The target is bacterial RNA polymerase subunit sigma-24: MQDLTDKELMLKYQQGDTAVMNELLRRYKNPVYHFVLRLSQDAAFAQDIAQEVFVRIHTHRAYYKPCGKFSTWLFSIAHNLCISHLRKKKWHVLWPRSKEDPDKLVEFESSELSPKDVAENNDFSAVLKRCIQGLPFLQKEALILREYQNLDYGEISKILKKSLGAVKTLIHRARLNLKQKLLPHFKEIAGGYDE

The starting design is a 90-residue minibinder: MDEEKIRRIVRELIEELEDEGEFQVEDVEYAETEEEARKNLAEIVATLRSILYEKGYPPKTPEEHRELTRIIIDVIFEILKEYKEEEEKQ

Predicted structure:
Amino acid sequence: MQDLTDKELMLKYQQGDTAVMNELLRRYKNPVYHFVLRLSQDAAFAQDIAQEVFVRIHTHRAYYKPCGKFSTWLFSIAHNLCISHLRKKKWHVLWPRSKEDPDKLVEFESSELSPKDVAENNDFSAVLKRCIQGLPFLQKEALILREYQNLDYGEISKILKKSLGAVKTLIHRARLNLKQKLLPHFKEIAGGYDE
Amino acid sequence: MDEEKIRRIVRELIEELEDEGEFQVEDVEYAETEEEARKNLAEIVATLRSILYEKGYPPKTPEEHRELTRIIIDVIFEILKEYKEEEEKQ
Repeated sequence: MQDLTDKELMLKYQQGDTAVMNELLRRYKNPVYHFVLRLSQDAAFAQDIAQEVFVRIHTHRAYYKPCGKFSTWLFSIAHNLCISHLRKKKWHVLWPRSKEDPDKLVEFESSELSPKDVAENNDFSAVLKRCIQGLPFLQKEALILREYQNLDYGEISKILKKSLGAVKTLIHRARLNLKQKLLPHFKEIAGGYDE
Repeated sequence: MDEEKIRRIVRELIEELEDEGEFQVEDVEYAETEEEARKNLAEIVATLRSILYEKGYPPKTPEEHRELTRIIIDVIFEILKEYKEEEEKQ
């Protein structure tokens, strides 16, 4: 099984060879876990989603089509599970029912990182994680799929159900937002203020 | 202000700007906190108001400003409801 492509494994799986799941877990359990961990920064959630992804691969194996990469289908399942979970939080339902001045609903002052986050850390990895967490979700997801899963824009387009142009712009804006958030920390880390 | 005309223009703008990747209204729903959701909504509303002003629809009074904001928010949440319904059918 180690020499089989993902497509060959999935065709065997569709034919009833359930031992294929062990090889899929070996290949993809950690990549899926780390994808969700980077999105959420919640290890328990990432473990739960990663397990559910493989349950969904099993239950939906008949729908697998070998015309694309297995990893695209895999991360589509992970994406759908993550957005389903996020939608359960429901704070956004309250706004259409508000009798408040609509201008007050969109009145927003920029929040800073917590004082602990700002004061704690010259560690680039921790700063980067916090900056990524501050991105709008679809920018963050597109960035992570591109930079950490090495998916091309066409594959990301299928996973996010967004046009190729939208994906390119999401990633561009994610990079710009990160650059802006990271600049103060780079200056501080480097001894900061070499003008 | 012609609300039905403005609603149509706002919907067309949202569809165009999402396709171009300028913003995604879904990020309002995907926010982890209410503060993040409000920030995302505020940025989308500000972008749409700026474009409407450039297209010749600036609000002339504080009442028109509030009404334009209401229309934009209503259209955003109408679109979000449609996306959720489409996903549930798939």

The site spans several target helices. The binder's first two helices and nearby loops meet the target around Arg87, Pro136 to Leu138, and Lys162 to Arg173, while its third and fourth helices lie along the target's Trp95 to Phe108. All structures and effects on binding here are computed rather than measured, and may be mistaken. Each mutant carries replacements in the binder and is made from, and compared with, the incumbent, the best design so far.

In binder helix 3, Arg38 rests on the target's Trp95 and hydrogen-bonds to its Leu105 backbone, while binder Lys39 lies against target Phe108. Do R38F and K39E undermine what the incumbent already does well? Yes, predicted binding falls sharply. The mutant cannot be placed reliably on the target, so its contacts are unknown. Phenylalanine cannot make arginine's hydrogen bond, and glutamate reverses a charge; either could be responsible. The starting design stays.

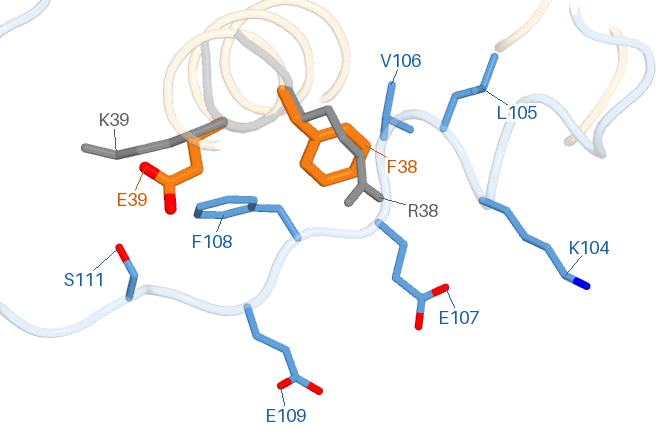
R38F and K39E are overlaid on the earlier pose near target Leu105 and Phe108, with old side chains gray, new ones orange and target residues blue. These views use one predicted model apiece and draw its polar contacts as dashes; the text goes by what most predictions agree on, which may be fewer bonds.

Neither Asn40 in binder helix 3 nor Asp74 in helix 4 touches the target consistently. What is the predicted effect of N40T and D74N on binding? Neutral. Asn74 grazes target Pro96, and Thr40 finds no lasting partner. Elsewhere, binder Glu26 gains a salt bridge to target Arg87, but some packing on target Leu138 and Leu170 disappears. These shifts may cancel, and neither replacement is kept.

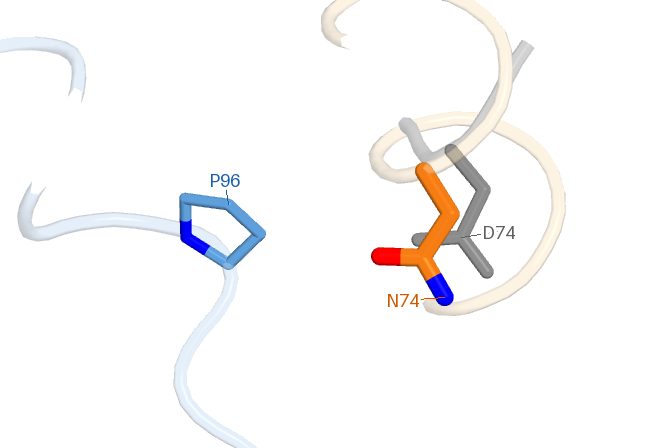
D74N is shown beside target Pro96.

In binder helix 4, Arg66 touches target Asp101, and Phe77 sits against target Trp95 and Pro96. True or false: would R66K and F77Y cost the binder some binding? False; predicted binding is retained. Lys66 reaches target Asp101 and Pro102, while Tyr77 keeps only Trp95, which also gains a hydrogen bond from binder Asp74. Preserving a positive charge and an aromatic ring probably limits the disturbance. The incumbent is unchanged.

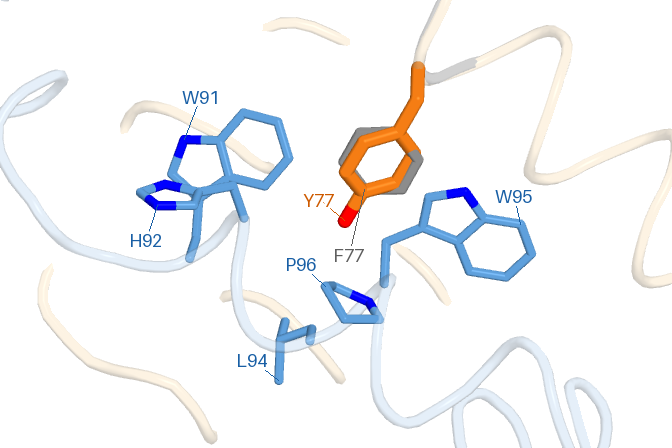
F77Y is shown with target His92, Trp95 and Pro96.

Glu34 in binder helix 3 skims target Trp91 and Trp95, and Arg70 in helix 4 leans on target Pro102. Do E34A and R70M undermine the incumbent? No, the mutant keeps pace in the prediction, though it is not adopted. Met70 still covers target Pro102, suggesting that this contact needs no charge. Target Trp91 gains packing from Ala34 and a hydrogen bond from the binder's Ala31 backbone. Losses elsewhere, including binder Arg38's bond to target Leu105, may offset those gains.

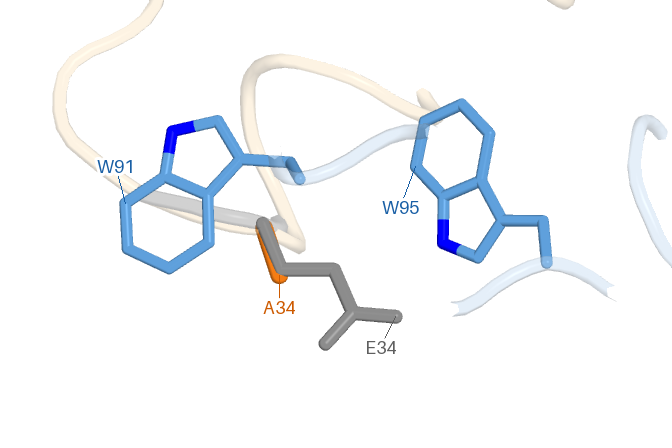
E34A is shown with target Trp91 and Trp95.

The binder's loop residue Glu32 forms a salt bridge with target Lys89, and its His65, in helix 4, hydrogen-bonds to target Asp103. How are E32Q and H65R expected to affect binding? Positively. Gln32 now hydrogen-bonds to the backbone of target Ser40, and Arg65 makes a salt bridge with target Asp103. An amide suits a backbone partner and arginine suits an acid, so either or both may help. This mutant becomes the incumbent.

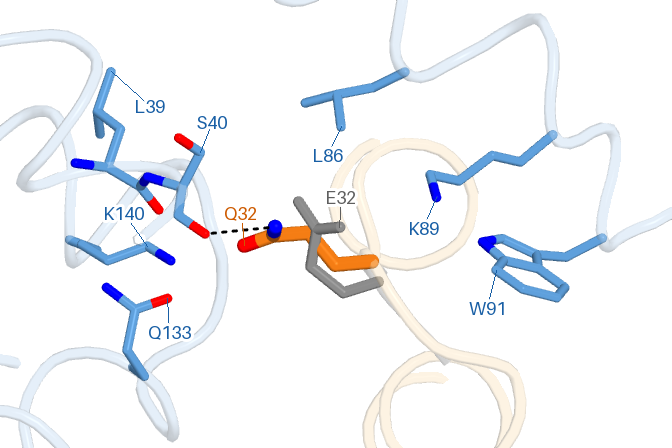
E32Q is shown among target Ser40, Lys89 and Trp91.

Tyr30 in binder helix 2 nestles among target Ile83, Leu86, Arg87, Phe137 and Leu138, hydrogen-bonding to that arginine, while binder Gln32 bonds to target Ser40. True or false: would Y30R and Q32E cost some binding? True; much of the predicted binding is lost, and no dependable complex emerges. Q32E restores a residue that the starting design tolerated, whereas Y30R puts a positive charge in a largely nonpolar patch beside target Arg87. That mismatch is a plausible cause, though untested alone. Both are dropped.

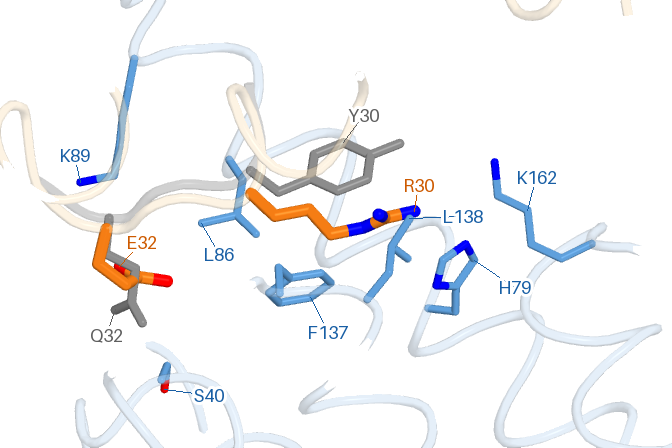
Y30R and Q32E are overlaid on the earlier pose near target Ser40, Leu86, Phe137 and Leu138.

Binder Gln32 holds the target's Ser40 backbone, and Ile73 in binder helix 4 presses on target Val106. Do Q32P and I73R undermine what the incumbent does well? Yes, modelled binding weakens, and the incumbent stays. Pro32 only brushes target Trp91, and Arg73 lies against target Leu105. Binder Arg38 loses its hold on that leucine, and binder Arg49 loses its salt bridge to target Asp103. Proline cannot donate glutamine's hydrogen bond, and the long arginine may displace its neighbors.

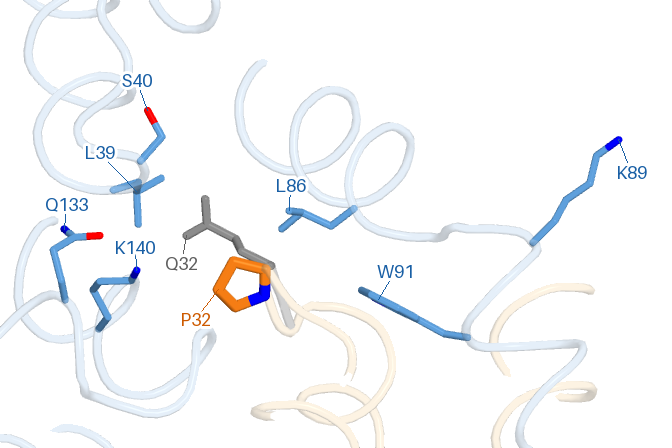
Q32P is shown with target Ser40, Lys89 and Trp91.

The backbone of the binder's loop residue Ala31 hydrogen-bonds to target Trp91, and binder Arg70 rests on target Pro102. What is the predicted effect of A31L and R70G on binding? Negative, and strongly so. The mutant has no trustworthy placement and is discarded. Leucine may crowd the loop, while glycine removes the packing that both arginine and methionine supply and could loosen helix 4.

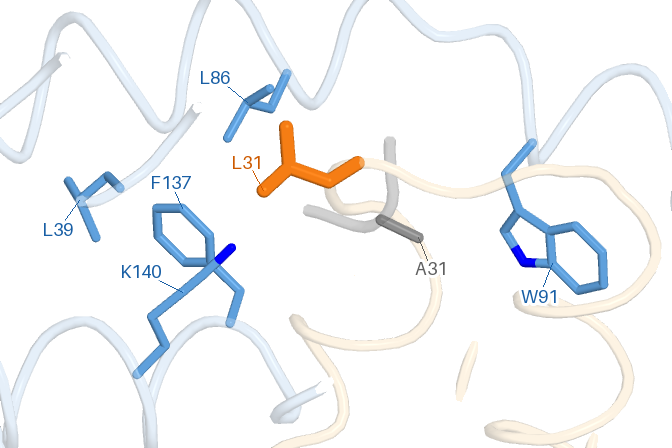
A31L is shown with target Leu86, Trp91 and Phe137.

The binder's loop residue Gly21 lightly touches target Ala166, Thr169, Leu170 and Arg173. Asp27 in binder helix 2 fits against target Pro136, Phe137 and Leu138, hydrogen-bonding to the backbone of the latter two. True or false: would G21M and D27L cost some binding? True; the computed loss is large, with no convincing bound arrangement. Leucine's side chain cannot accept hydrogen bonds, and methionine may strain a loop suited to glycine. Neither is kept.

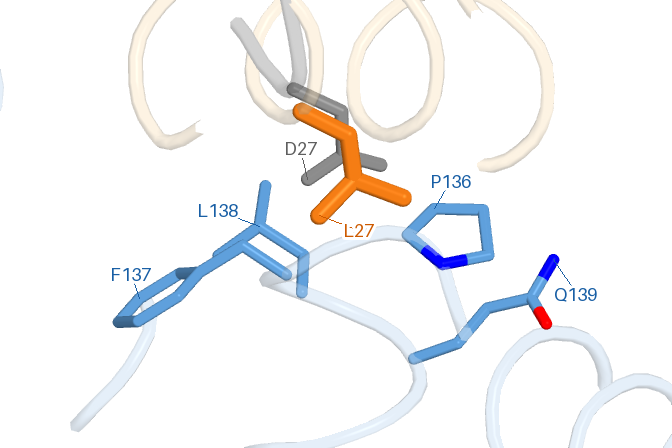
D27L is overlaid on the earlier pose beside target Pro136, Phe137 and Leu138.

In the incumbent's helix 3, Lys39 sits near the like-charged target Lys181, and Asn40 just reaches target Pro136. Do K39R and N40D undermine the existing interface? No, they are predicted to build on it, and both are carried forward. Arg39 settles on target Phe108, while Asp40 still only grazes target Pro136. Binder Glu35 and Arg38 also gain packing on that phenylalanine, and Arg38 on target Trp95. Arginine's flat end may suit the aromatic ring, although the two replacements are not tested separately.

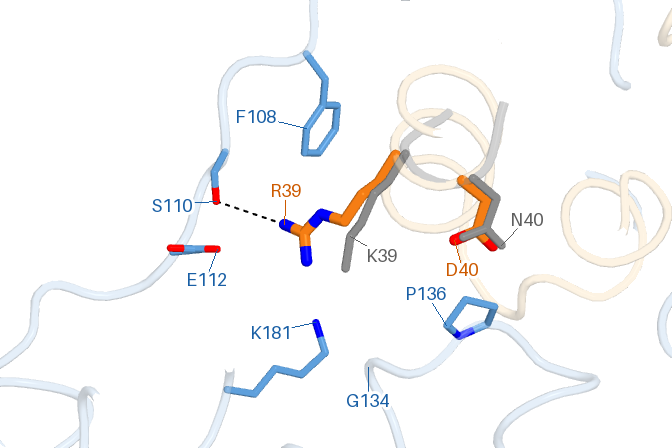
K39R and N40D are shown with target Phe108, Pro136 and Lys181.

Glu20 in binder helix 1 hydrogen-bonds through its backbone to target Thr169, and binder Asp27 holds the backbone of target Phe137 and Leu138. What effect should E20I and D27L have on binding? Negative, by a wide predicted margin. No reliable complex forms in the calculation, and the incumbent stays. D27L has now fared badly with different partners, which suggests that aspartate's hydrogen bonds matter, without clearing E20I.

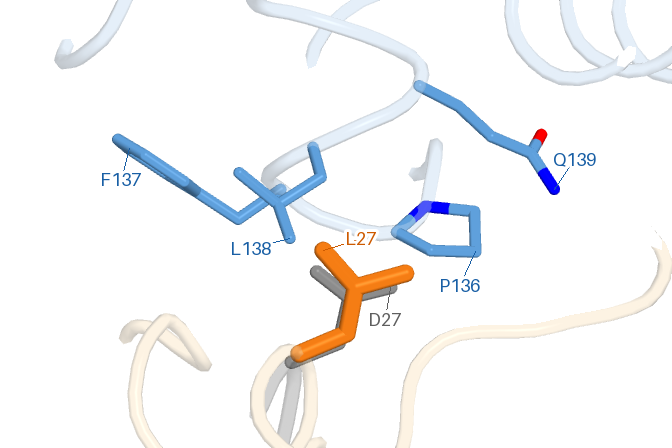
D27L is laid onto the earlier pose near target Pro136 through Gln139.

In binder helix 2, Glu29 forms a salt bridge with target Arg87, and Tyr30 contacts target Ile83, Arg87, Phe137 and Leu138. True or false: would E29V and Y30R cost some binding? True; predicted binding drops steeply, and the mutant's position is uncertain. Together the replacements remove a negative charge and add a positive one beside target Arg87, which may turn attraction into repulsion while sacrificing aromatic packing. Both are set aside.

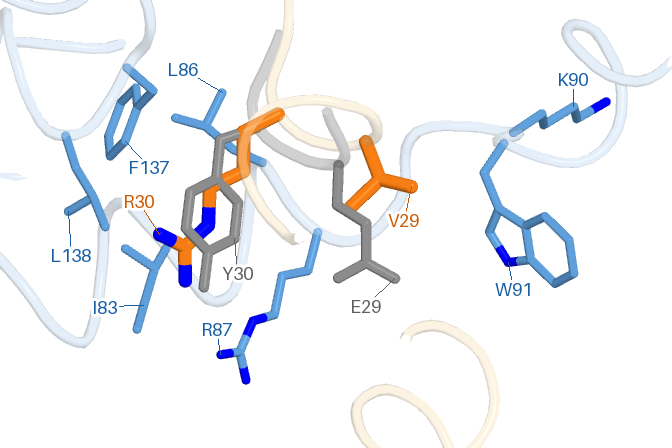
Y30R and E29V are shown with target Ile83, Arg87, Phe137 and Leu138.

Binder Asp27 bonds to the target backbone at Phe137 and Leu138, while Glu35 in binder helix 3 touches target Phe108 and hydrogen-bonds to target Ser111. Do D27M and E35L undermine what the incumbent does well? Yes, severely in the prediction, leaving no credible placement. Methionine is more flexible than leucine but is likewise a poor substitute for aspartate's oxygens. Lost hydrogen bonding at either position could explain the result, and neither replacement survives.

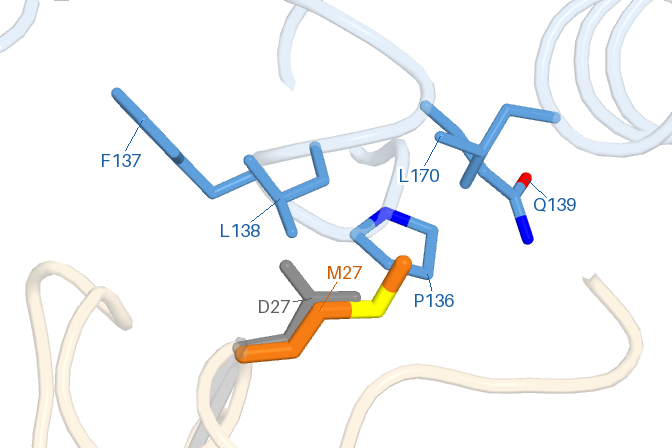
D27M is shown with target Pro136, Phe137 and Leu138.

The binder's loop residue Thr33 makes only glancing contact with target Trp91, as binder Asp74 now does with target Arg97. What is the modelled effect of T33I and D74Y on binding? Negative, and heavily so. The mutant cannot be positioned with confidence and is rejected. Such faint contacts do not explain so large a loss.

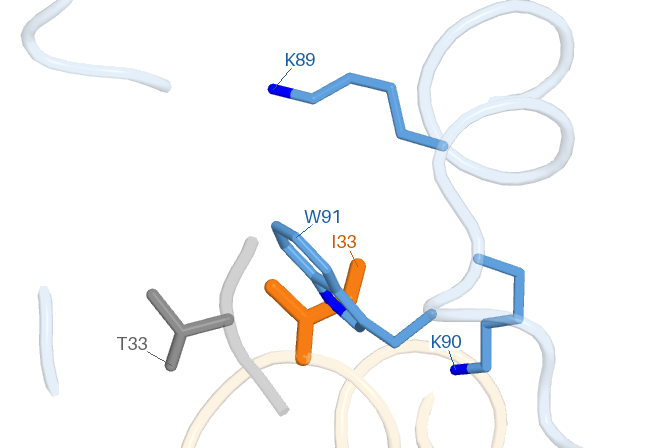
T33I is overlaid on the earlier pose beside target Lys89, Lys90 and Trp91.

In binder helix 3, Leu41 lies against target Trp95 and Val106, and Arg49 forms a salt bridge with target Asp103. True or false: would L41D and R49H cost some binding? True; a great deal is predicted to be lost, and no clear binding arrangement remains. Aspartate would bring a charge onto a nonpolar surface, while the shorter, mostly neutral histidine is unlikely to preserve the salt bridge. The incumbent stands.

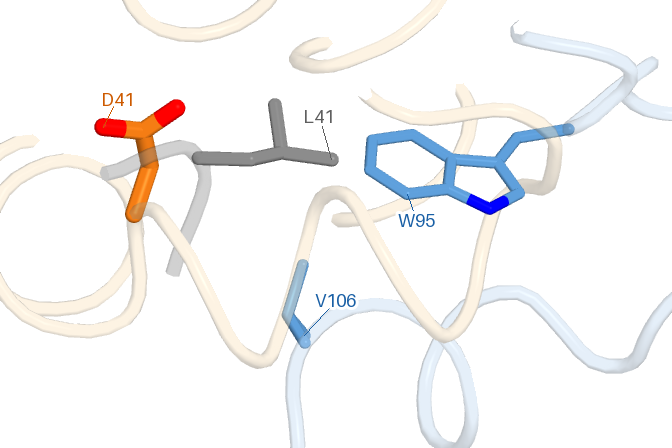
L41D is overlaid on the earlier pose beside target Trp95 and Val106.

Glu36 in binder helix 3 brushes target Gln133, and Lys84 in helix 4 brushes target Arg87. Do E36Q and K84A undermine the incumbent? No, they build on its predicted binding, and both are kept. Gln36 meets target Gly134 and hydrogen-bonds to its backbone, Ala84 has no lasting contact, and binder Arg38 gains a bond to the backbone of target Glu107. The new amide may help, as may removing a positive charge near target Arg87; their shares are unknown.

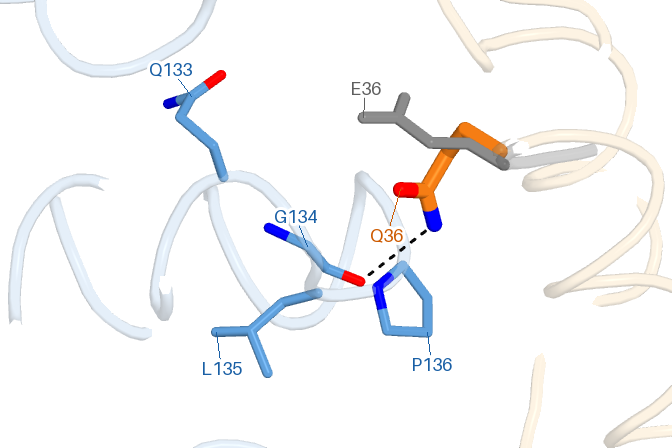
E36Q is shown with target Gln133, Gly134 and Pro136.

The best design overall carries E32Q, E36Q, K39R, N40D, H65R and K84A. It is predicted to bind far better than the start, with a confidently modelled interface.

Its sequence is: MDEEKIRRIVRELIEELEDEGEFQVEDVEYAQTEEQARRDLAEIVATLRSILYEKGYPPKTPEERRELTRIIIDVIFEILKEYAEEEEKQ

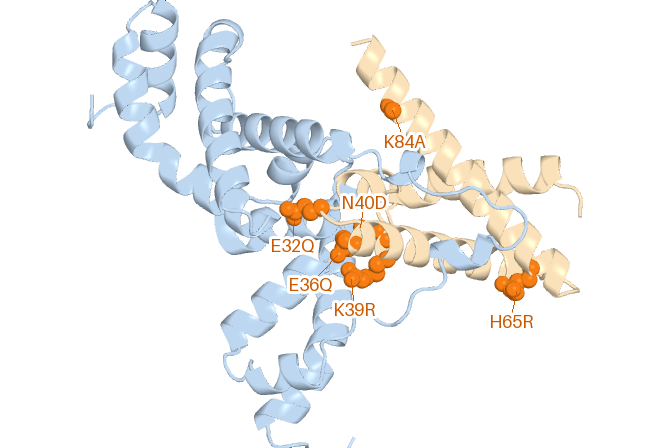
The whole final complex shows the target in pale blue, the binder in pale orange and the side chains that differ from the start as orange spheres.

The predictions favor a binder that combines nonpolar packing with hydrogen bonds to the target's backbone, although paired replacements make each position's role an inference. In binder helix 2, they favor aspartate at 27 for the target backbone around Leu138, an acid at 29 for target Arg87, and tyrosine at 30 for the patch around target Ile83 and Phe137. In helices 3 and 4, they favor nonpolar side chains at 41 and 73 for target Val106, an aromatic ring at 77 for target Trp95, and a side chain long enough at 70 to reach target Pro102. Arginines suit binder positions 38 and 39 beside target Phe108, and 49 and 65 beside target Asp103, while glutamines at 32 and 36 reach the backbone of target Ser40 and Gly134.

The changes to avoid, judging from the mutants predicted to bind worse, include nonpolar residues at binder position 27, arginine at 30 or 73, an acid at 41, and phenylalanine at 38 paired with glutamate at 39. Added bulk or proline in the binder's loop from 31 to 33 also calls for caution.